Fitting a nanobody to dihydroneopterin triphosphate 2'-epimerase

This site on dihydroneopterin triphosphate 2'-epimerase, from Gammaproteobacteria, poses a mixed chemical problem. A strand offers backbone hydrogen bonds, leucines and methionines offer greasy surface, and charged residues lie close by. A binder has to cover the nonpolar parts without stranding the polar ones. The structures and binding effects described here, however plausible, are only computed predictions.

The target sequence is: MSQPDAIIRIKNLRLRTFIGIKEEEIANRQDVVVNVAIHYPADKARDSEDINDALNYRTITKRIISHLENGRFSLLEKLTQDVLNIACEHHWVTYAEVEIDKLHALRYADSVSMTMSWRR

The starting nanobody, numbered sequentially rather than by an antibody scheme, is: EVQLVESGGGLVQPGGSLRLSCAASGRTDNIYFMGWYRQAPGKGRELVAGILAAGDRTGYADSVKGRFTISRDNAKNTLYLQMNSLRPEDTAVYYCAFVFSSKSGSYVRLRIYWGQGTLVTVSS

Modelled complex:
Amino acid sequence: MSQPDAIIRIKNLRLRTFIGIKEEEIANRQDVVVNVAIHYPADKARDSEDINDALNYRTITKRIISHLENGRFSLLEKLTQDVLNIACEHHWVTYAEVEIDKLHALRYADSVSMTMSWRR
Amino acid sequence: EVQLVESGGGLVQPGGSLRLSCAASGRTDNIYFMGWYRQAPGKGRELVAGILAAGDRTGYADSVKGRFTISRDNAKNTLYLQMNSLRPEDTAVYYCAFVFSSKSGSYVRLRIYWGQGTLVTVSS
Repeated sequence: MSQPDAIIRIKNLRLRTFIGIKEEEIANRQDVVVNVAIHYPADKARDSEDINDALNYRTITKRIISHLENGRFSLLEKLTQDVLNIACEHHWVTYAEVEIDKLHALRYADSVSMTMSWRR
Repeated sequence: EVQLVESGGGLVQPGGSLRLSCAASGRTDNIYFMGWYRQAPGKGRELVAGILAAGDRTGYADSVKGRFTISRDNAKNTLYLQMNSLRPEDTAVYYCAFVFSSKSGSYVRLRIYWGQGTLVTVSS
């Protein structure tokens, strides 16, 4: 009998990073919102013998925060791919999706967002 | 919808060159970004080179600057990657991507479309 996937969601992680090519964007950190969904087989946590080998959302979150806070990015396309790579790194992951909103990108819009996904 | 067809991959010796092509068909309005990504075995997918449609601004990963050149032909809806001075670490499956913008209420959404990939192998 097949096991359904479990899903970890990191919702509305608000961070500040350098993102963009405009002079003010290079000089000033900007607000972004990160949403991550990570799918993995539900039985992996139950069957794991090593808790340190387990998929850990706290570790994933810390790595995303560190990457964005210590980085400088020109393109939302690269930033989103970088975060997706972090989300997909653990060998249990079968599917991941990342959406990043750049909140102050347009005067009359709430955000510009990019969504990327990966499937094993 | 949008279909992307890559070509130009293959086996080449270190120091050699290849030119990748990506032909887009279907709807081509509201293009925001076009780019080449690559994924080596056991590694995450990385952006190699891209063109922001506004102003034709190009950008490159540090690992390929000075060796790779991205370009496009708007009349043919084709994206190119000229890869010179190839190294074994450039071995990967290369994917083209087109990103389109659309409005959804007060949001602008960027939707990415992928080609199926073309293998580049750099070895003696």

In the starting model, the binder's CDR3 loop runs along the target strand. Its Ser106, Val108 and Leu110 make backbone hydrogen bonds with target Asp110, Ser111 and Ser113, while its Val99 and Ile112 rest on target Met114 and Met116. Binder Phe33 and framework residues Tyr37, Arg45 and Leu47 meet a neighbouring helix. Each variant is made from and compared with the reference, the best design so far.

The first variant changes arginine 57 to valine, tyrosine 107 to histidine and valine 108 to asparagine. With these installed, the nanobody is predicted to be a far inferior binder. Arg57 normally touches target Ile21, Tyr107 meets target Asp110, and Val108 nestles against target Leu106 and Val112. No reliable pose emerges, but polar asparagine plausibly suits that greasy patch poorly.

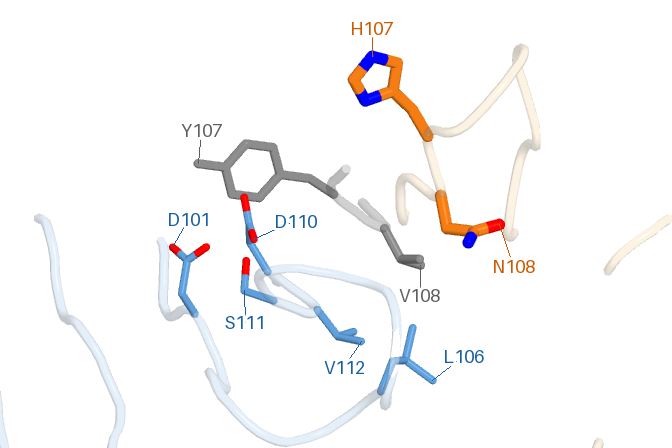
Valine 108 to asparagine and tyrosine 107 to histidine, overlaid on the reference pose, with old side chains gray, new ones orange and target Leu106, Asp110 and Val112 blue. In every panel, a dashed line is a polar contact in that particular model; a bond that most other predictions lack is treated as absent in the text.

Following phenylalanine 33 to isoleucine, tyrosine 107 to phenylalanine and isoleucine 112 to leucine, the binder is expected to bind far less tightly. Phe33 lies against target Leu75 and Glu77, and Ile112 against target Met116. The variant cannot be placed with confidence although every new side chain is nonpolar, which suggests that shape matters too.

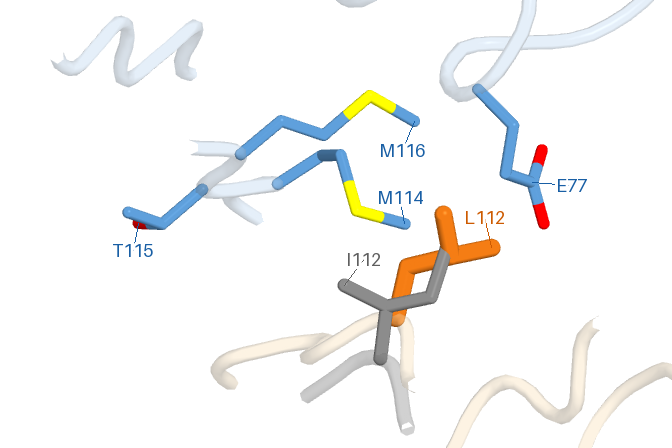
Isoleucine 112 to leucine, with target Met114 and Met116.

For tyrosine 32 to glutamine with valine 108 to isoleucine, the computed call is far worse. One replacement takes a ring away from target Glu77, and the other adds a carbon beside target Leu106 and Val112. Crowding is possible, but the pose is too uncertain to show it.

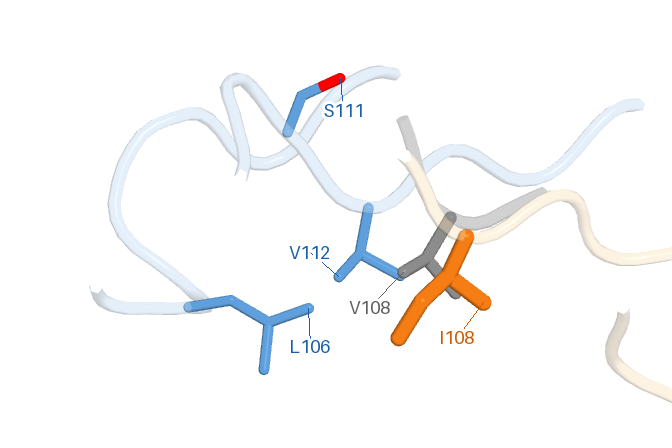
Valine 108 to isoleucine, overlaid on the reference pose beside target Leu106 and Val112.

With tyrosine 32 to alanine, serine 106 to leucine and arginine 109 to asparagine in place, modelled engagement of the target is far worse than with the reference. Arg109 only grazes target Ser113, whereas Ser106 hydrogen-bonds to target Asp110. The new contacts are unknown, though leucine has no hydroxyl to offer an acid.

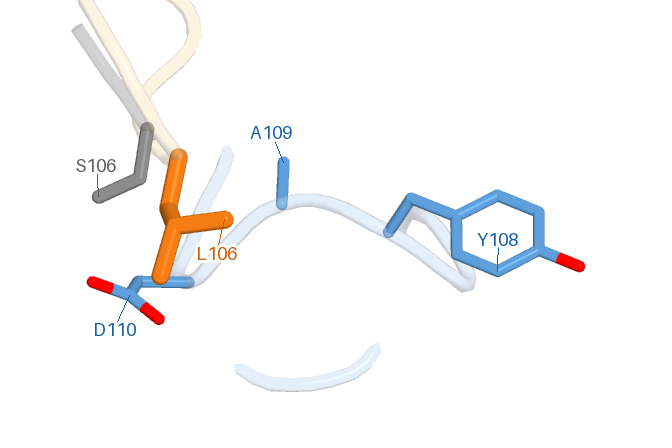
Serine 106 to leucine, overlaid on the reference pose beside target Ala109 and Asp110.

The predicted effect of asparagine 30 to glycine, tyrosine 32 to threonine and tyrosine 107 to lysine is that binding gets far stronger. Where Tyr107 leaned on target Asp110, Lys107 forms a salt bridge with target Asp101. Position 30 has no lasting contact either way, and Thr32 gives up the packing against target Glu77. Elsewhere, binder Tyr37 gains a hydrogen bond to the backbone of that glutamate, while Arg45 loses its backbone bond to target Gln81. A flexible positive side chain reaching an acidic strand is the likeliest explanation, though it is not tested alone. This variant becomes the reference.

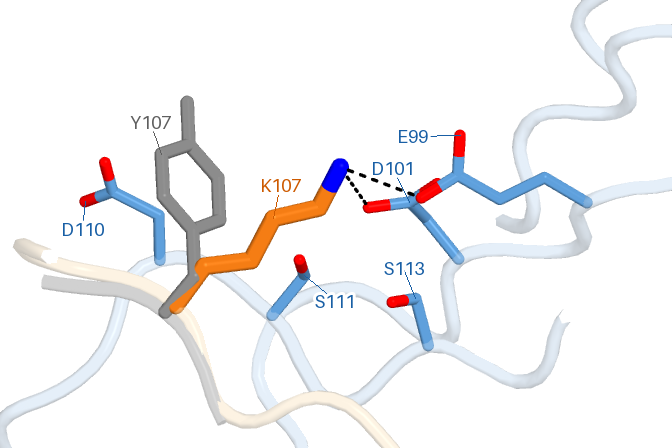
Tyrosine 107 to lysine, with target Glu99, Asp101 and Asp110.

With serine 101 to alanine and arginine 111 to glutamate installed, the nanobody is predicted to be a superior binder. Neither position holds a steady contact with the target before or after, so contacts do not explain the gain. An effect on loop shape or overall charge is conceivable. Both replacements join the reference.

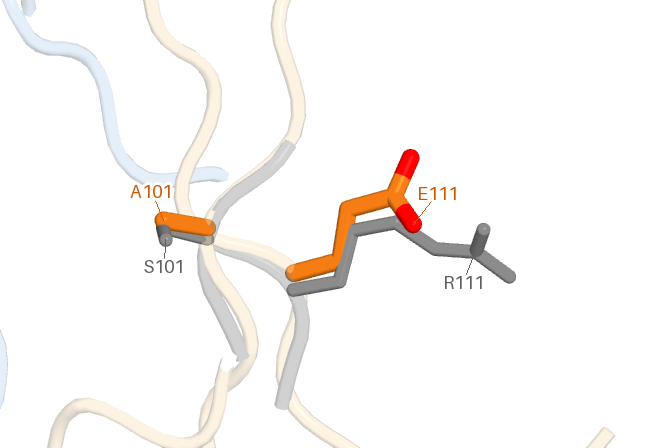
Serine 101 to alanine and arginine 111 to glutamate, with no target residue near enough to draw.

Following serine 106 to lysine, valine 108 to threonine and leucine 110 to glutamine, the binder is expected to hold the target far less tightly. In the reference, these positions pair with the target backbone, and Leu110 covers target Val112, Ser113 and Met114. The variant sits differently: Lys106 has no steady partner, Thr108 meets target Asp82, and Gln110 bonds to the backbone of target Arg72. Making this face polar probably removes the incentive to bury it against the strand.

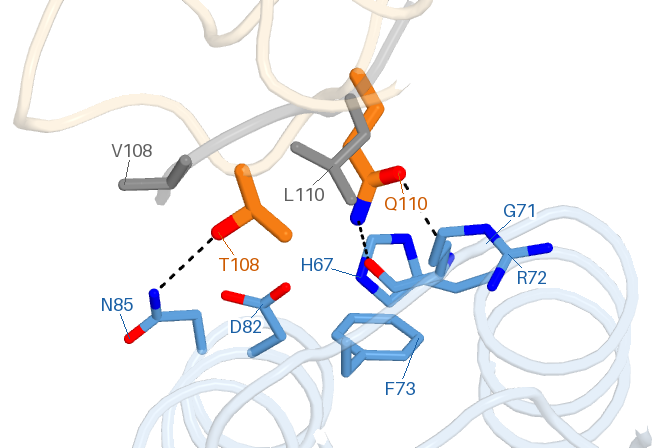
Valine 108 to threonine and leucine 110 to glutamine, with the reference overlaid on the variant's pose near target Arg72 and Asp82.

For phenylalanine 33 to tyrosine with arginine 109 to tyrosine, the predicted verdict is far worse. In the current reference, Arg109 forms a salt bridge with target Glu99, which a neutral ring cannot keep. The added hydroxyl at position 33 may also fit poorly by target Leu75, but there is no trustworthy pose to check.

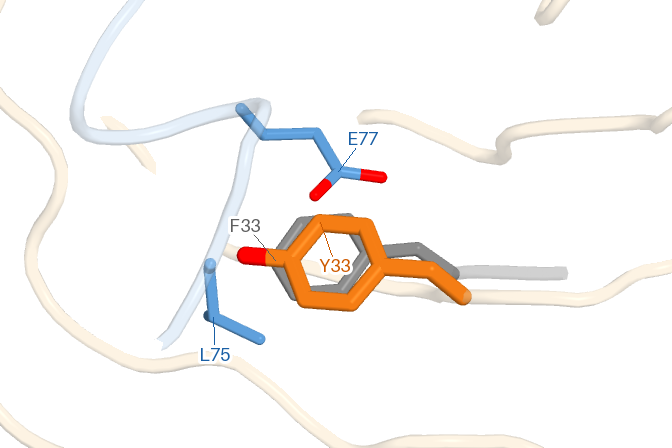
Phenylalanine 33 to tyrosine, with target Leu75 and Glu77.

With serine 106 to tyrosine and leucine 110 to valine in place, the target is engaged far worse in the model than by the reference. No clear arrangement is found. Tyrosine may be too bulky to copy serine's bond to target Asp110, and valine too short to span target Val112 and Met114.

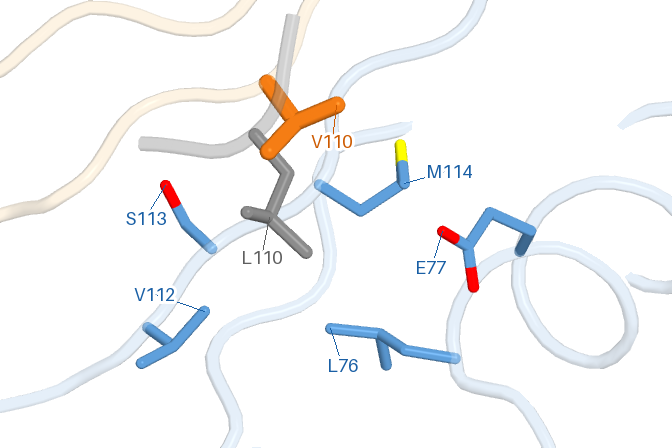
Leucine 110 to valine, with target Val112, Ser113 and Met114.

The expected effect of lysine 107 to tyrosine and valine 108 to alanine is much weaker binding. The reference's Lys107 bridges to target Glu99 and Asp101, whereas tyrosine merely brushes target Asp110 and Ser111, and binder Arg109 loses its salt bridge too. Ala108 keeps the backbone bonds and the contact with target Val112 but no longer reaches target Leu106. Backbone pairing alone appears insufficient.

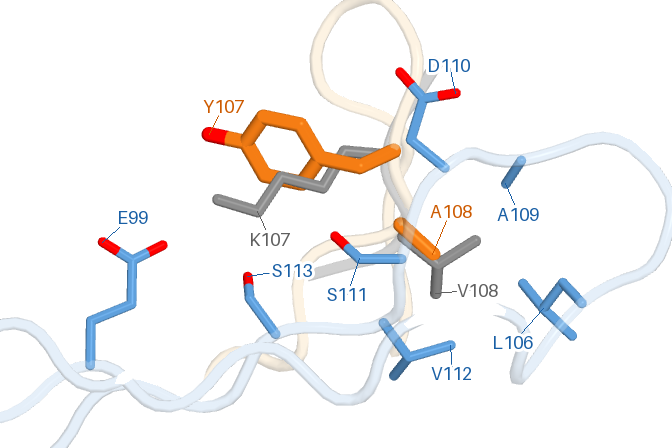
Valine 108 to alanine and lysine 107 to tyrosine, with target Glu99, Leu106 and Val112.

With glycine 30 to asparagine, threonine 32 to tyrosine and lysine 107 to tyrosine installed, the design is predicted to be an inferior binder. Restoring these starting residues changes little at positions 30 and 32, but the salt bridges of Lys107 and Arg109 vanish, supporting a role for charge pairing. The previous variant shares Tyr107 and falls further, hinting that its Ala108 carries a cost of its own.

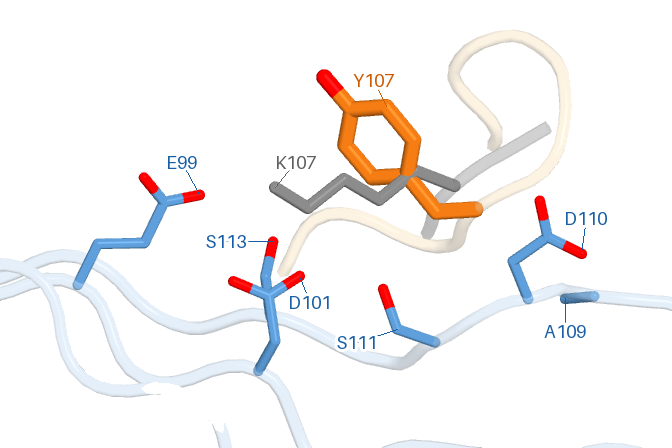
Lysine 107 to tyrosine, with target Glu99, Asp101 and Asp110.

Following arginine 57 to isoleucine and valine 99 to histidine, the binder is computed to bind far less tightly. Arg57 reaches target Ile21, and Val99 sits against target Met114. Isoleucine may lack the reach, and histidine may be too large and polar beside methionine, though the variant's placement is unresolved.

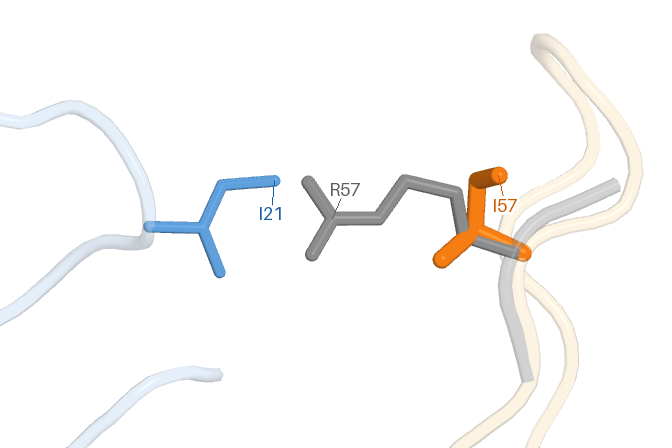
Arginine 57 to isoleucine, overlaid on the reference pose beside target Ile21.

For serine 106 to tryptophan, lysine 107 to valine and leucine 110 to tryptophan, the computed call is far worse, with no dependable pose. Valine cannot pair with the target's acids, and large rings at positions 106 and 110 could hold the loop too far from the target for backbone bonding.

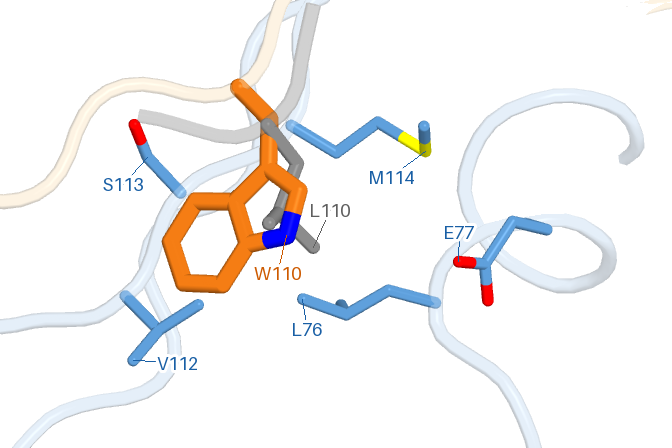
Leucine 110 to tryptophan, overlaid on the reference pose beside target Leu76, Val112 and Met114.

With threonine 28 to leucine, lysine 107 to tyrosine and isoleucine 112 to arginine in place, predicted engagement is far poorer than with the reference. Thr28 has no regular target contact, but Ile112 now lies on target Met114 and Met116. The pose is uncertain, yet the chemistry looks mismatched: positive charge leaves an acidic patch and arrives at a greasy one.

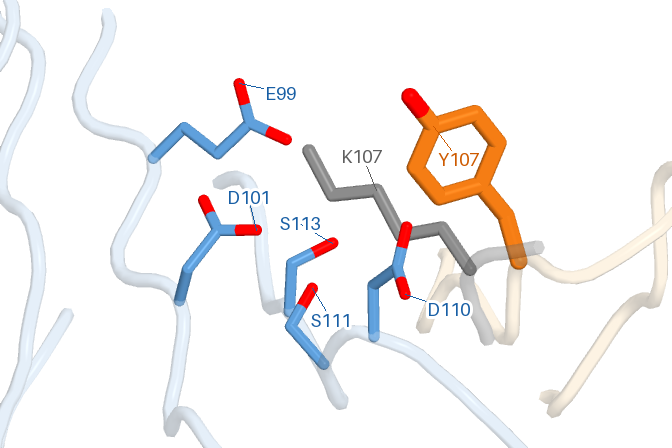
Lysine 107 to tyrosine, overlaid on the reference pose beside target Glu99 and Asp101.

The modelled effect of phenylalanine 33 to tryptophan, serine 106 to glycine and isoleucine 112 to tyrosine is that binding gets far weaker. Larger rings may crowd target Leu75 and the methionines, while glycine removes the hydroxyl beside target Asp110 and may loosen the loop. Without a convincing pose, these remain guesses.

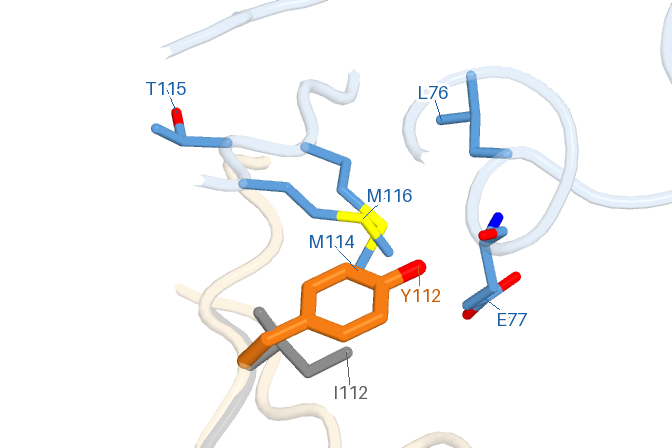
Isoleucine 112 to tyrosine, overlaid on the reference pose beside target Met114 and Met116.

With phenylalanine 33 to leucine and leucine 110 to alanine installed, the nanobody is expected to prove a far inferior binder. Leu33 keeps target Glu77 but loses target Leu75. Ala110 retains its backbone bond and touches target Met114, yet no longer covers target Val112 or Ser113. Binder Leu52 also leaves target Leu75, and Tyr37 loses its bond to target Glu77, although Val99 gains a contact there. Smaller side chains seem to leave the interface underfilled.

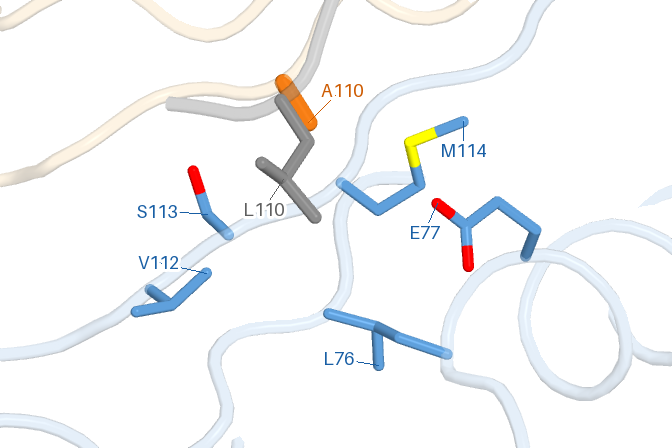
Leucine 110 to alanine, with target Val112, Ser113 and Met114.

Following phenylalanine 33 to isoleucine and leucine 110 to glycine, the binder is predicted to bind far less tightly. The ring against target Leu75 and the whole side chain over target Val112 are removed. No settled pose results, plausibly from a similar loss of packing.

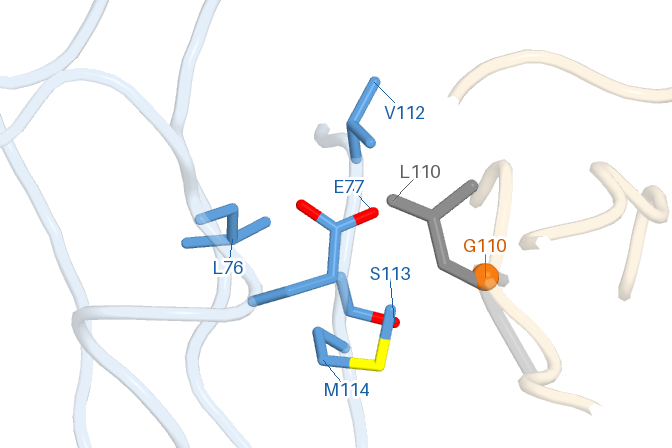
Leucine 110 to glycine, with target Val112, Ser113 and Met114.

For phenylalanine 33 to aspartate, valine 99 to leucine and arginine 109 to leucine, the modelled verdict is far worse. The new contacts cannot be read reliably. Aspartate could repel target Glu77, Leu99 adds bulk beside target Met114, and Leu109 cannot form a salt bridge with target Glu99.

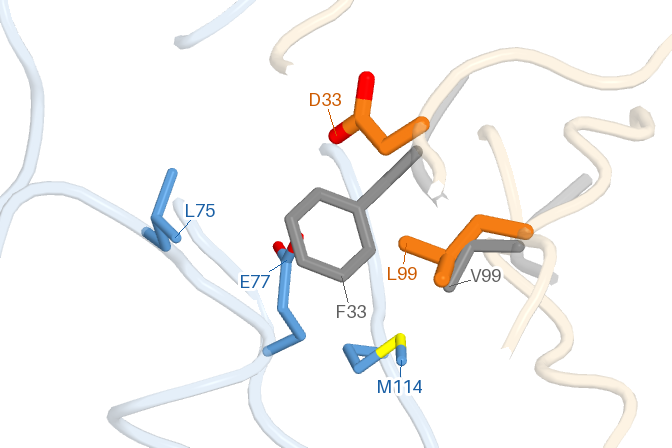
Valine 99 to leucine and phenylalanine 33 to aspartate, with target Leu75, Glu77 and Met114.

The best design overall is the sixth variant, which carries Gly30, Thr32, Ala101, Lys107 and Glu111. It is predicted to bind far better than the starting nanobody, and its interface is modelled with confidence.

Its sequence is: EVQLVESGGGLVQPGGSLRLSCAASGRTDGITFMGWYRQAPGKGRELVAGILAAGDRTGYADSVKGRFTISRDNAKNTLYLQMNSLRPEDTAVYYCAFVFASKSGSKVRLEIYWGQGTLVTVSS

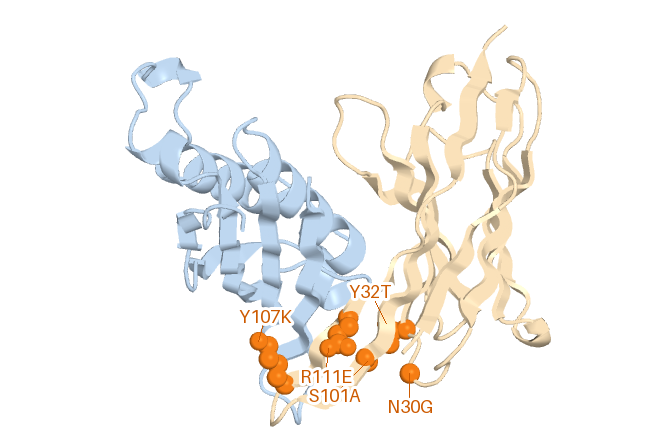
The final complex, with the target pale blue, the binder pale orange and side chains that differ from the start as orange spheres.

The predictions favor a CDR3 that pairs with the target backbone and sorts its side chains by chemistry. Binder Val108, Leu110 and Ile112, joined by Val99, supply medium-sized nonpolar groups for target Leu106, Val112, Met114 and Met116. Between them, Lys107 and Arg109 offer long, positive side chains to target Glu99 and Asp101, while small, polar Ser106 serves target Asp110. Binder Phe33 lays a ring against target Leu75 and Glu77, and the framework's Tyr37, Arg45 and Leu47, never varied here, hold the helix.

Because the replacements come in groups, each single preference is an inference. Taken together, the predictions favor keeping the nonpolar contacts at their present size and shape, avoiding polar or bulky groups among them, and preserving positive charge beside the acidic strand. Room for improvement appears to lie in charge pairing and in loop positions outside the packed core.